The target is an acyl carrier protein from Lentzea.

Target sequence: MTTVPPPASDTVLAAVSESLLELLGLTELHPETELVDSGVLSSLAMVGLIAKLERRFDIRIGKDDLELTNFRTPLAITRLVSAKTAATSAG

Starting nanobody, numbered sequentially along the chain: EVQLQASGGGFVQPGGSLRLSCAASGATFNLGAAGWFRQAPGKEREFVSAIDLDDGSPHYYADSVKGRFTISRDNSKNTVYLQMNSLRAEDTATYYCAWLSIDPSDKIYRYWGQGTQVTVSS

Predicted structure:
């Protein structure tokens, strides 16, 4: 059985975007939309987002991941999730 | 050193009420958001509720607790509360408080308290 590399950013991006749409009550979201400075992703929403991502992707977002740059756009969040998912598979 | 102390758990019959407290030491609850999560045996940790610490609203609630649980804070006691009414067996879990704070350098800090057990049983 081979480990199939997913079309990683597109598949993960879709799942991340779905999570954001559900959390924020939005119908659409561009992958490069600024979430933090725009006020769309508040500190309150970020608490919910982190929990939702950890559960959905079976990952652990730790101290070293908690940088605002990782959460500024759906793409940034996708890169974080992809990195954590790859680490979980390796370990 | 920042510490969060969660308390107020216990045994209660279905339909009963409990009030959980999360007191912070080593820092003041003044920025970001604080909230509650829970984990039942054999299940993943799930979000329960959160409150914005900057202006005291808005509030978020998981659909499963909406209308039954109320989150609040008391600035004078540096404490966040979860009032749990109309408790059900499925609310049985270890409840954890958490604080997510963002400082001016864009660093995000997340602190977890020790759990407090809530058991709802007839």
């Amino acid at each position: 059985m081979t480990t199939v590399p997913p079309p990683a950013s597109d598949t993960v991006l879709a799942a991340v975007s779905e999570s954001l749409l559900e959390l924020l009550g939005l119908t659409e979201l561009h992958p490069e939309t600024e979430l933090v400075d725009s006020g769309v992703l508040s500190s309150l929403a970020m608490v919910g987002l982190i929990a939702k991502l950890e559960r959905r992707f079976d990952i652990r977002i730790g101290k070293d991941d908690l940088e605002l740059t990782n959460f500024r756009t759906p793409l940034a969040i996708t890169r974080l999730v992809s990195a954590k998912t790859a680490a979980t598979s390796a370990g | 050193e920042v510490q969060l102390q969660a308390s107020g758990g216990g045994f209660v019959q279905p339909g009963g009420s409990l009030r959980l407290s999360c007191a912070a030491s080593g820092a003041t609850f003044n920025l970001g958001a604080a909230g509650w999560f829970r984990q039942a045996p054999g299940k993943e940790r799930e979000f329960v509720s959160a409150i914005d610490l900057d202006d005291g609203s808005p509030h978020y609630y998981a659909d499963s607790v909406k209308g039954r649980f109320t989150i609040s804070r008391d600035n004078s006691k540096n404490t966040v509360y979860l009032q749990m009414n109309s408790l059900r067996a499925e609310d049985t879990a270890t409840y954890y408080c958490a604080w997510l704070s963002i400082d001016p350098s864009d660093k995000i800090y997340r602190y977890w308290g020790q759990g407090t057990q809530v058991t709802v049983s007839s």

All structures and binding effects here are computed predictions, not experimental findings.

## Candidate 1

Q: Would swapping the starting nanobody, our first reference, for A33->S + L100->I + R110->D improve predicted binding?

A: No, it is a setback. In the reference, binder A33 rests against target S43 and L44, binder L100 meets target M46 and V47, and binder R110 hydrogen-bonds to the target's I61 backbone. Aspartate cannot donate that bond, which may matter, but the candidate has no reliable pose to inspect.

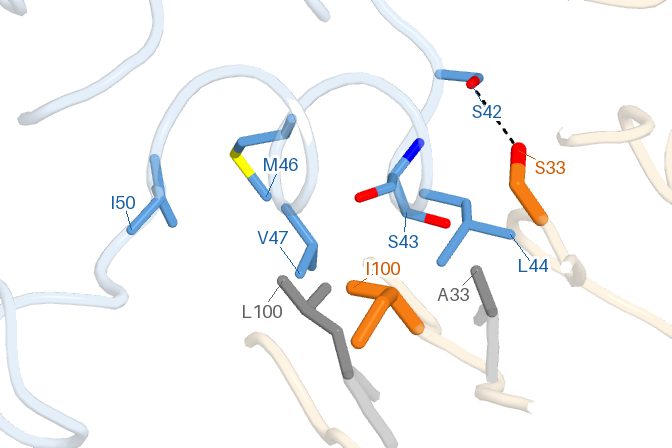
L100->I + A33->S, with old side chains gray, new ones orange, and target residues, including S43, L44, M46 and V47, blue. These views use one predicted model apiece and draw its polar contacts as dashes; some don't hold up in repeat predictions, and the text doesn't count them.

## Candidate 2

Q: True or false: F29->S + N30->S + D54->R is predicted to outperform the reference in binding.

A: True, and it becomes the reference. None of these CDR1 and CDR2 positions touches the target steadily, before or after. Binder I102 gains packing against target S43, but the contacts do not show which change helps or why.

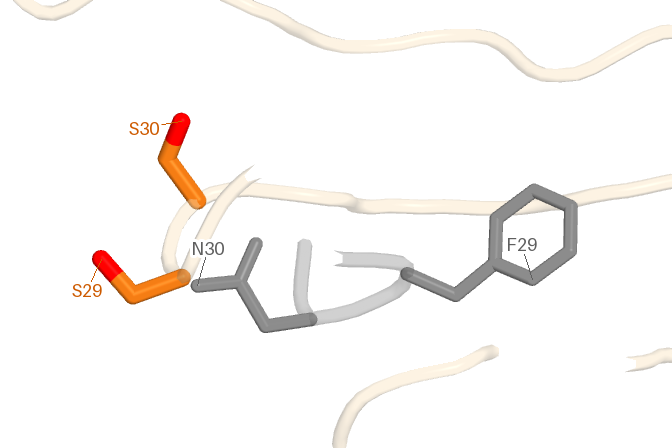
F29->S + N30->S, with the old binder overlaid on the new pose and no target residue near enough to draw.

## Candidate 3

Q: Is modelled binding enhanced by G32->K + L100->A?

A: No, it is greatly diminished, and the placement becomes uncertain. Binder G32 only grazes target S43, whereas binder L100 covers target S43, M46 and V47. Alanine probably gives up much of that packing, though a bulky lysine could also interfere.

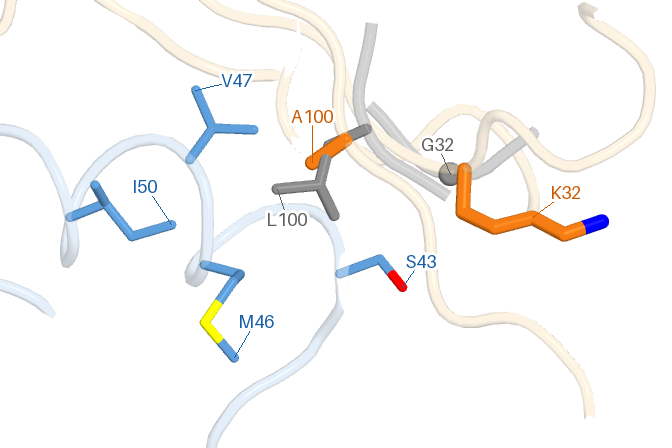
L100->A + G32->K beside target S43, M46, V47 and I50.

## Candidate 4

Q: Is predicted binding lower or higher after L100->K + R110->K?

A: Far lower, with no dependable pose. Lysine at 100 would bring a charge to the target's nonpolar M46 and V47. At 110 it keeps the charge but may not reproduce arginine's hydrogen bond to target I61 or its packing against target L66.

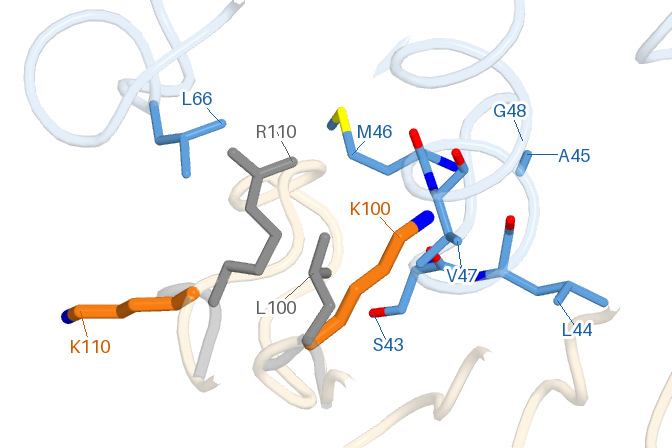
L100->K + R110->K overlaid on the earlier pose, near target M46, V47 and L66.

## Candidate 5

Q: What is the expected binding consequence of G32->R + P58->D + I108->L?

A: Decline. It is steep, and no clear pose emerges. Binder G32 and P58 merely brush the target, but binder I108 nestles among target M46, L66, E67, L68 and F71. Leucine's different branching may fit poorly there, although either new charge could also be responsible.

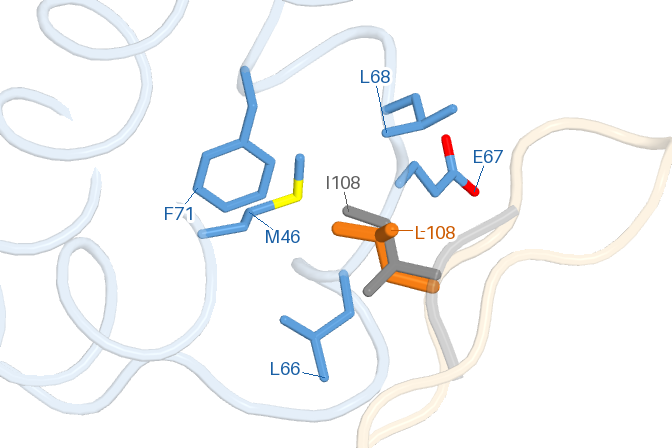
I108->L among target M46, L66, E67, L68 and F71.

## Candidate 6

Q: Would trading the reference for A50->Q improve modelled binding?

A: No, it is a major setback. Binder A50, in CDR2, lies against V47 on a target helix. Glutamine is longer and polar, so it plausibly crowds a close hydrophobic contact, though the resulting complex is too uncertain to confirm this.

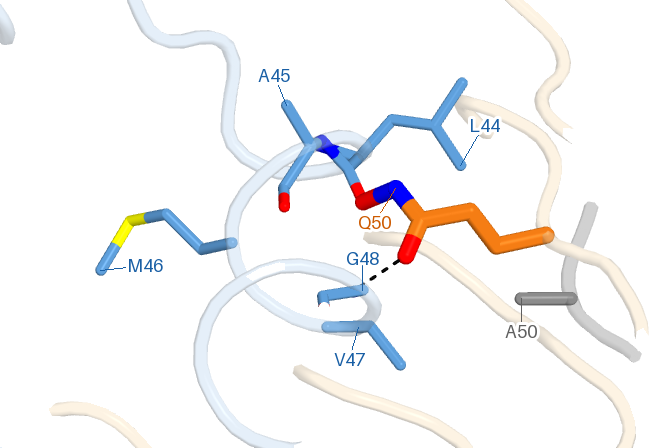
A50->Q beside target L44, V47 and G48.

## Candidate 7

Q: True or false: I102->L + K107->E is expected to bind better than the reference.

A: False, it falls far short and finds no settled pose. In CDR3, binder I102 contacts target S43 and L68, while binder K107 skims that same leucine. Reversing a charge is chemically the larger change, but this pair alone cannot assign the loss.

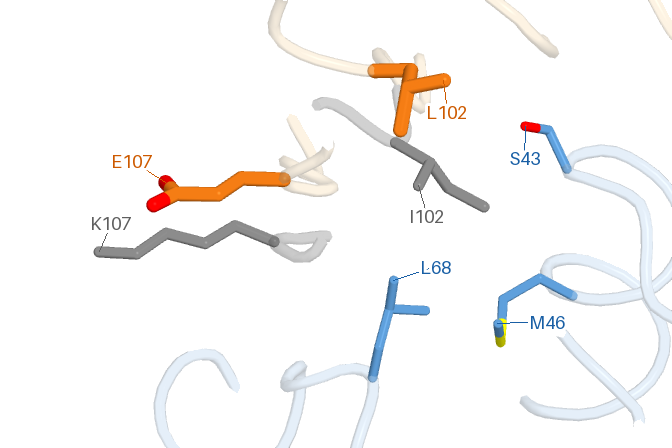
I102->L + K107->E overlaid on the earlier pose, with target S43, M46 and L68.

## Candidate 8

Q: Does L100->V enhance predicted binding?

A: No, it sharply diminishes it, leaving the pose unresolved. This change isolates position 100 of CDR3. Valine is still hydrophobic but is shorter and branches nearer the backbone, suggesting that target S43, M46 and V47 call for leucine's reach and shape.

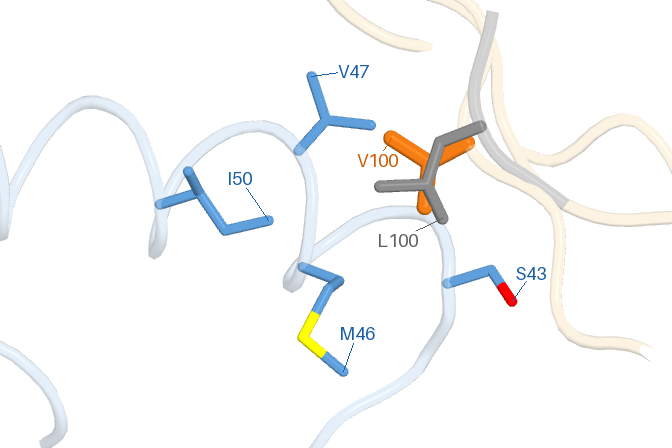
L100->V facing target S43, M46, V47 and I50.

## Candidate 9

Q: Is computed binding lower or higher after I51->W?

A: Much lower, without a trustworthy pose. Binder I51 hardly reaches target L44, so lost contact explains little. The large indole ring may instead disturb CDR2, including the neighbouring binder A50.

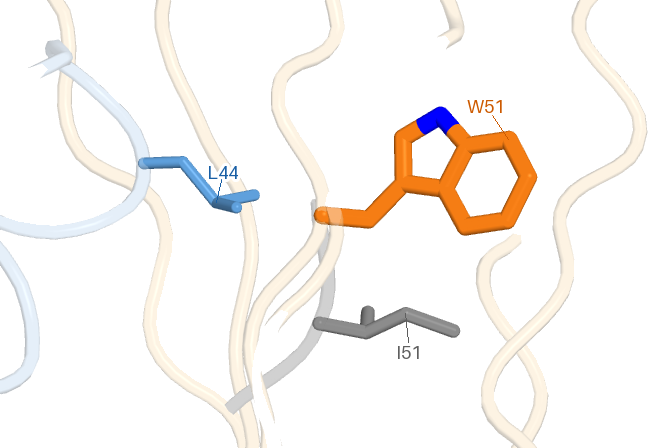
I51->W near target L44.

## Candidate 10

Q: What verdict describes the predicted binding effect of P58->K + I102->L?

A: Improvement. Both changes enter the reference. Binder K58 grazes target L44 as proline does, and position 102 trades packing against target S43 and L68 for light contact with those residues and M46. These contacts do not explain the gain. Since leucine is acceptable here, K107->E becomes the likelier cause of candidate 7's loss.

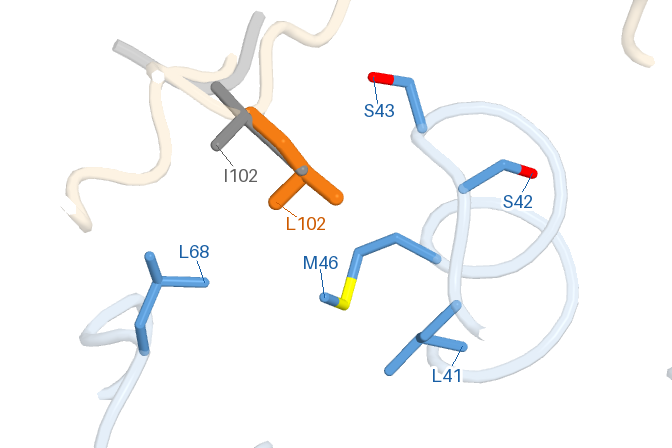
I102->L near target L41, S43, M46 and L68.

## Candidate 11

Q: Would replacing the reference with K58->R + L100->R + L102->D improve expected binding?

A: No, it is a severe setback, and the binder cannot be placed reliably. Position 58 stays positive, but two binder leucines facing target M46 and its neighbours become charged. Burying charges on this largely nonpolar surface is probably costly.

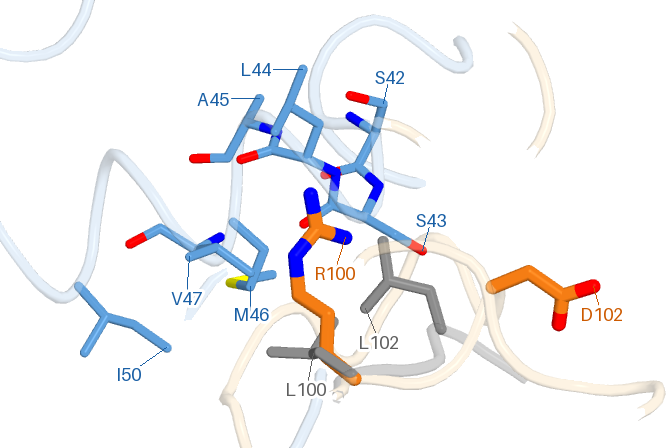
L100->R + L102->D overlaid on the earlier pose, near target S43, M46 and V47.

## Candidate 12

Q: True or false: A33->H + D106->I + I108->N beats the reference in modelled binding.

A: False, it underperforms badly, with no clear pose. Isoleucine cannot keep binder D106's salt bridge to target R72, asparagine puts a polar group by target L66, L68 and F71, and histidine may crowd target S43 and L44. Any of these could contribute.

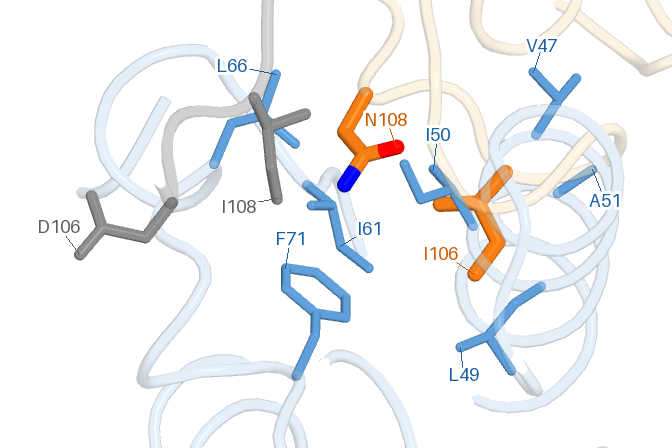
I108->N + D106->I overlaid on the earlier pose, with target I50, I61, L66 and F71.

## Candidate 13

Q: Is predicted binding enhanced by A33->T?

A: No, it is strongly diminished, and the pose is in doubt. Binder A33, in CDR1, sits against target S43 and L44. Threonine adds just a methyl and a hydroxyl, so this spot appears to have little tolerance for extra bulk or polarity.

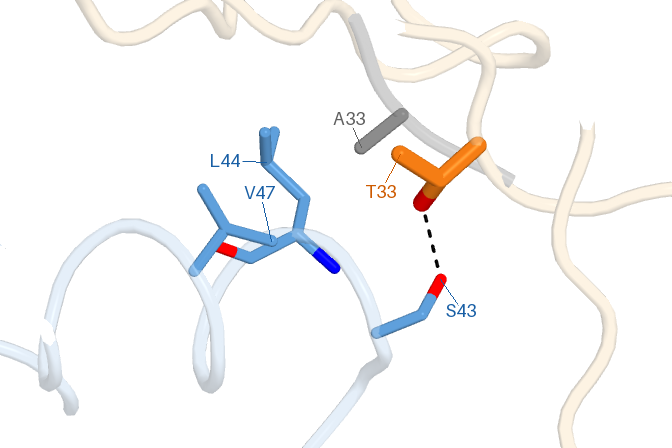
A33->T beside target S43, L44 and V47.

## Candidate 14

Q: Is expected binding lower or higher after S101->G + L102->F + R110->K?

A: Far lower, with no convincing placement. Binder S101 has no lasting target contact, but glycine could loosen CDR3. Phenylalanine adds bulk near target M46 and L68, and lysine may weaken the hydrogen bond to target I61. The effects cannot be separated here.

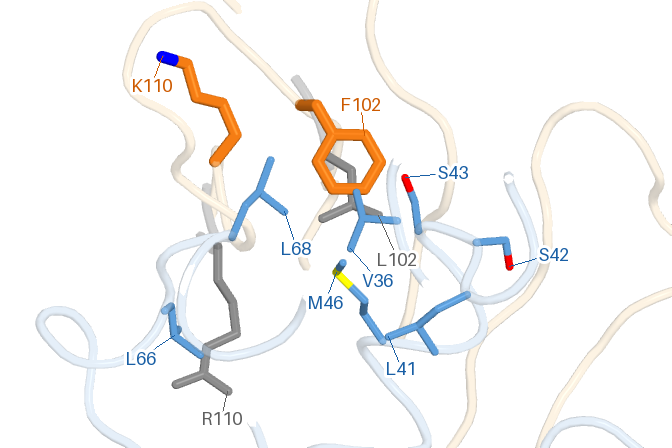
L102->F + R110->K near target L41, M46, L66 and L68.

## Candidate 15

Q: What does L102->I + K107->L + R110->L mean for computed binding?

A: Decline. The drop is large despite new contacts: binder I102 meets target L68, binder L107 meets target E67, and binder F37 reaches target V47 and A51. Binder L110 leans on target I50, giving up arginine's bond to the target's I61 backbone and contact with L66. The added hydrophobic packing may not repay that loss.

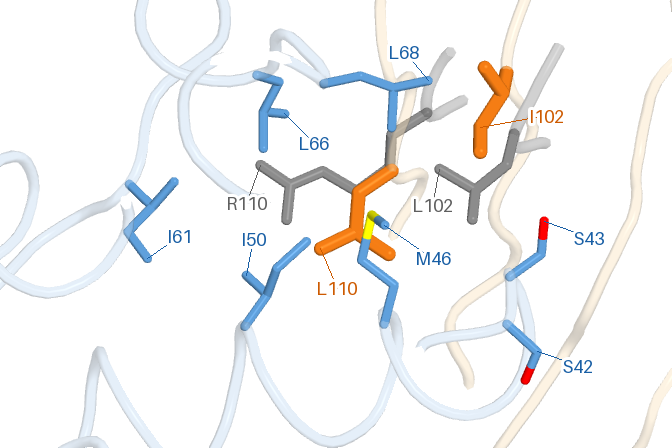
R110->L + L102->I with target I50, I61, L66 and L68.

## Candidate 16

Q: Would exchanging the reference for A33->L + I108->L improve predicted binding?

A: No, it is a large setback with an uncertain pose. Given the result with threonine, leucine at 33 probably crowds target S43 and L44. I108->L again appears alongside another change, so its own effect remains unknown.

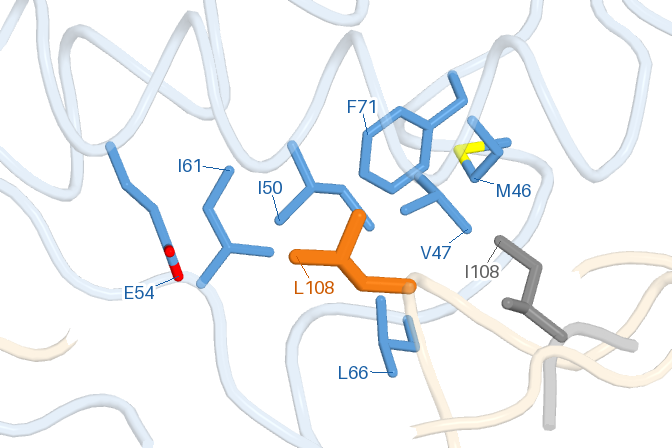
I108->L overlaid on the earlier pose, near target M46, I50, L66 and F71.

## Candidate 17

Q: True or false: S101->Y is predicted to bind better than the reference.

A: True, and it becomes the reference. Binder Y101 only brushes target S43, but its neighbours gain packing: binder L102 against target L68, and binder P104 against target V36. Meanwhile, binder D106 loses its contact with target L68 and its salt bridge to target R72. Tyrosine seems to act indirectly, by changing how CDR3 sits.

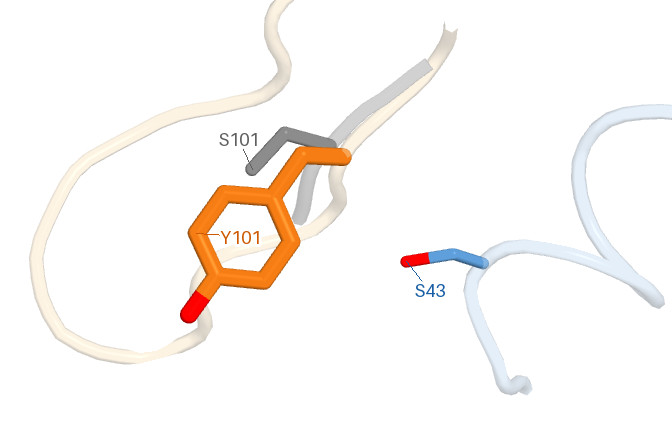
S101->Y beside target S43.

## Candidate 18

Q: Is modelled binding lower or higher after L102->F?

A: Lower. Binder L102 now lies against target L41, S43, M46 and L68, and its backbone hydrogen-bonds to that serine. Phenylalanine keeps all of this and adds target V36 and S42, so the contacts do not explain the loss. The rigid ring may fit less comfortably.

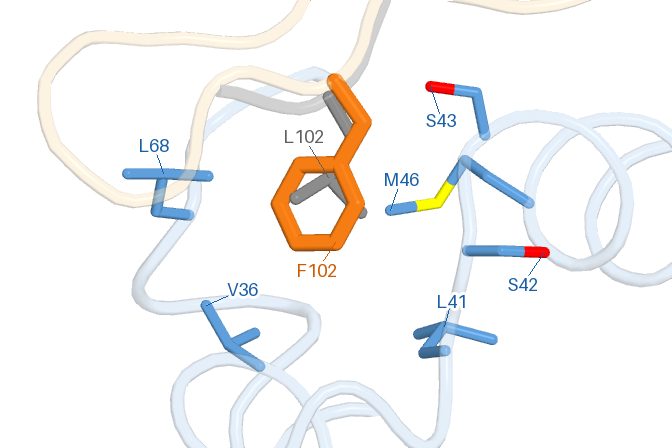
L102->F among target V36, L41, S42, S43, M46 and L68.

## What the predictions favor

Candidate 17 is the best design, with far better predicted binding than the start. It carries F29->S + N30->S + D54->R + P58->K + S101->Y + I102->L.

Final sequence: EVQLQASGGGFVQPGGSLRLSCAASGATSSLGAAGWFRQAPGKEREFVSAIDLRDGSKHYYADSVKGRFTISRDNSKNTVYLQMNSLRAEDTATYYCAWLYLDPSDKIYRYWGQGTQVTVSS

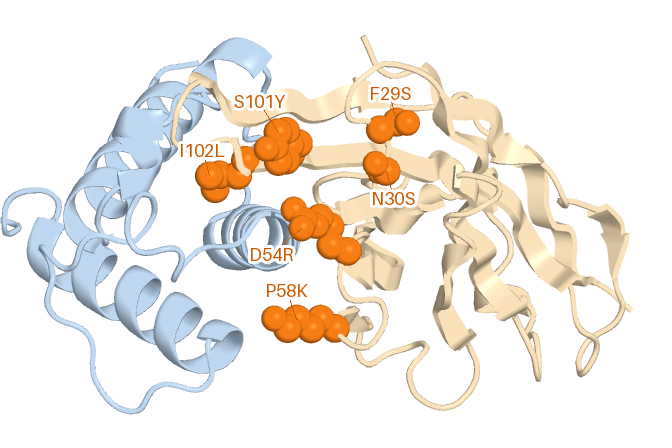
The final complex, with the target pale blue, the binder pale orange and side chains that differ from the start as orange spheres.

The predictions favor a closely fitted, mostly nonpolar surface over the target helix from S43 to A51. Small alanines suit binder positions 33 and 50, and leucine at 100 covers target S43, M46 and V47. Binder F47 and Y60, never varied here, add aromatic packing, and Y60 hydrogen-bonds to the target's L23 backbone.

Beside that helix, the favored CDR3 places binder L102 against target L41, M46 and L68, and binder I108 against target L66, L68 and F71, with tyrosine at 101 apparently supporting the loop. Polar links come from binder R110, bonded to the target's I61 backbone, and binder E44, paired with target R60. The salt bridge to target R72 appears dispensable.

The predictions argue against enlarging binder positions 33, 50 or 51, shortening L100, or putting phenylalanine at 102. Charge at 100 or 102, glutamate at 107, and replacements for I108 or R110 also look unfavorable, though that evidence comes only from combined changes.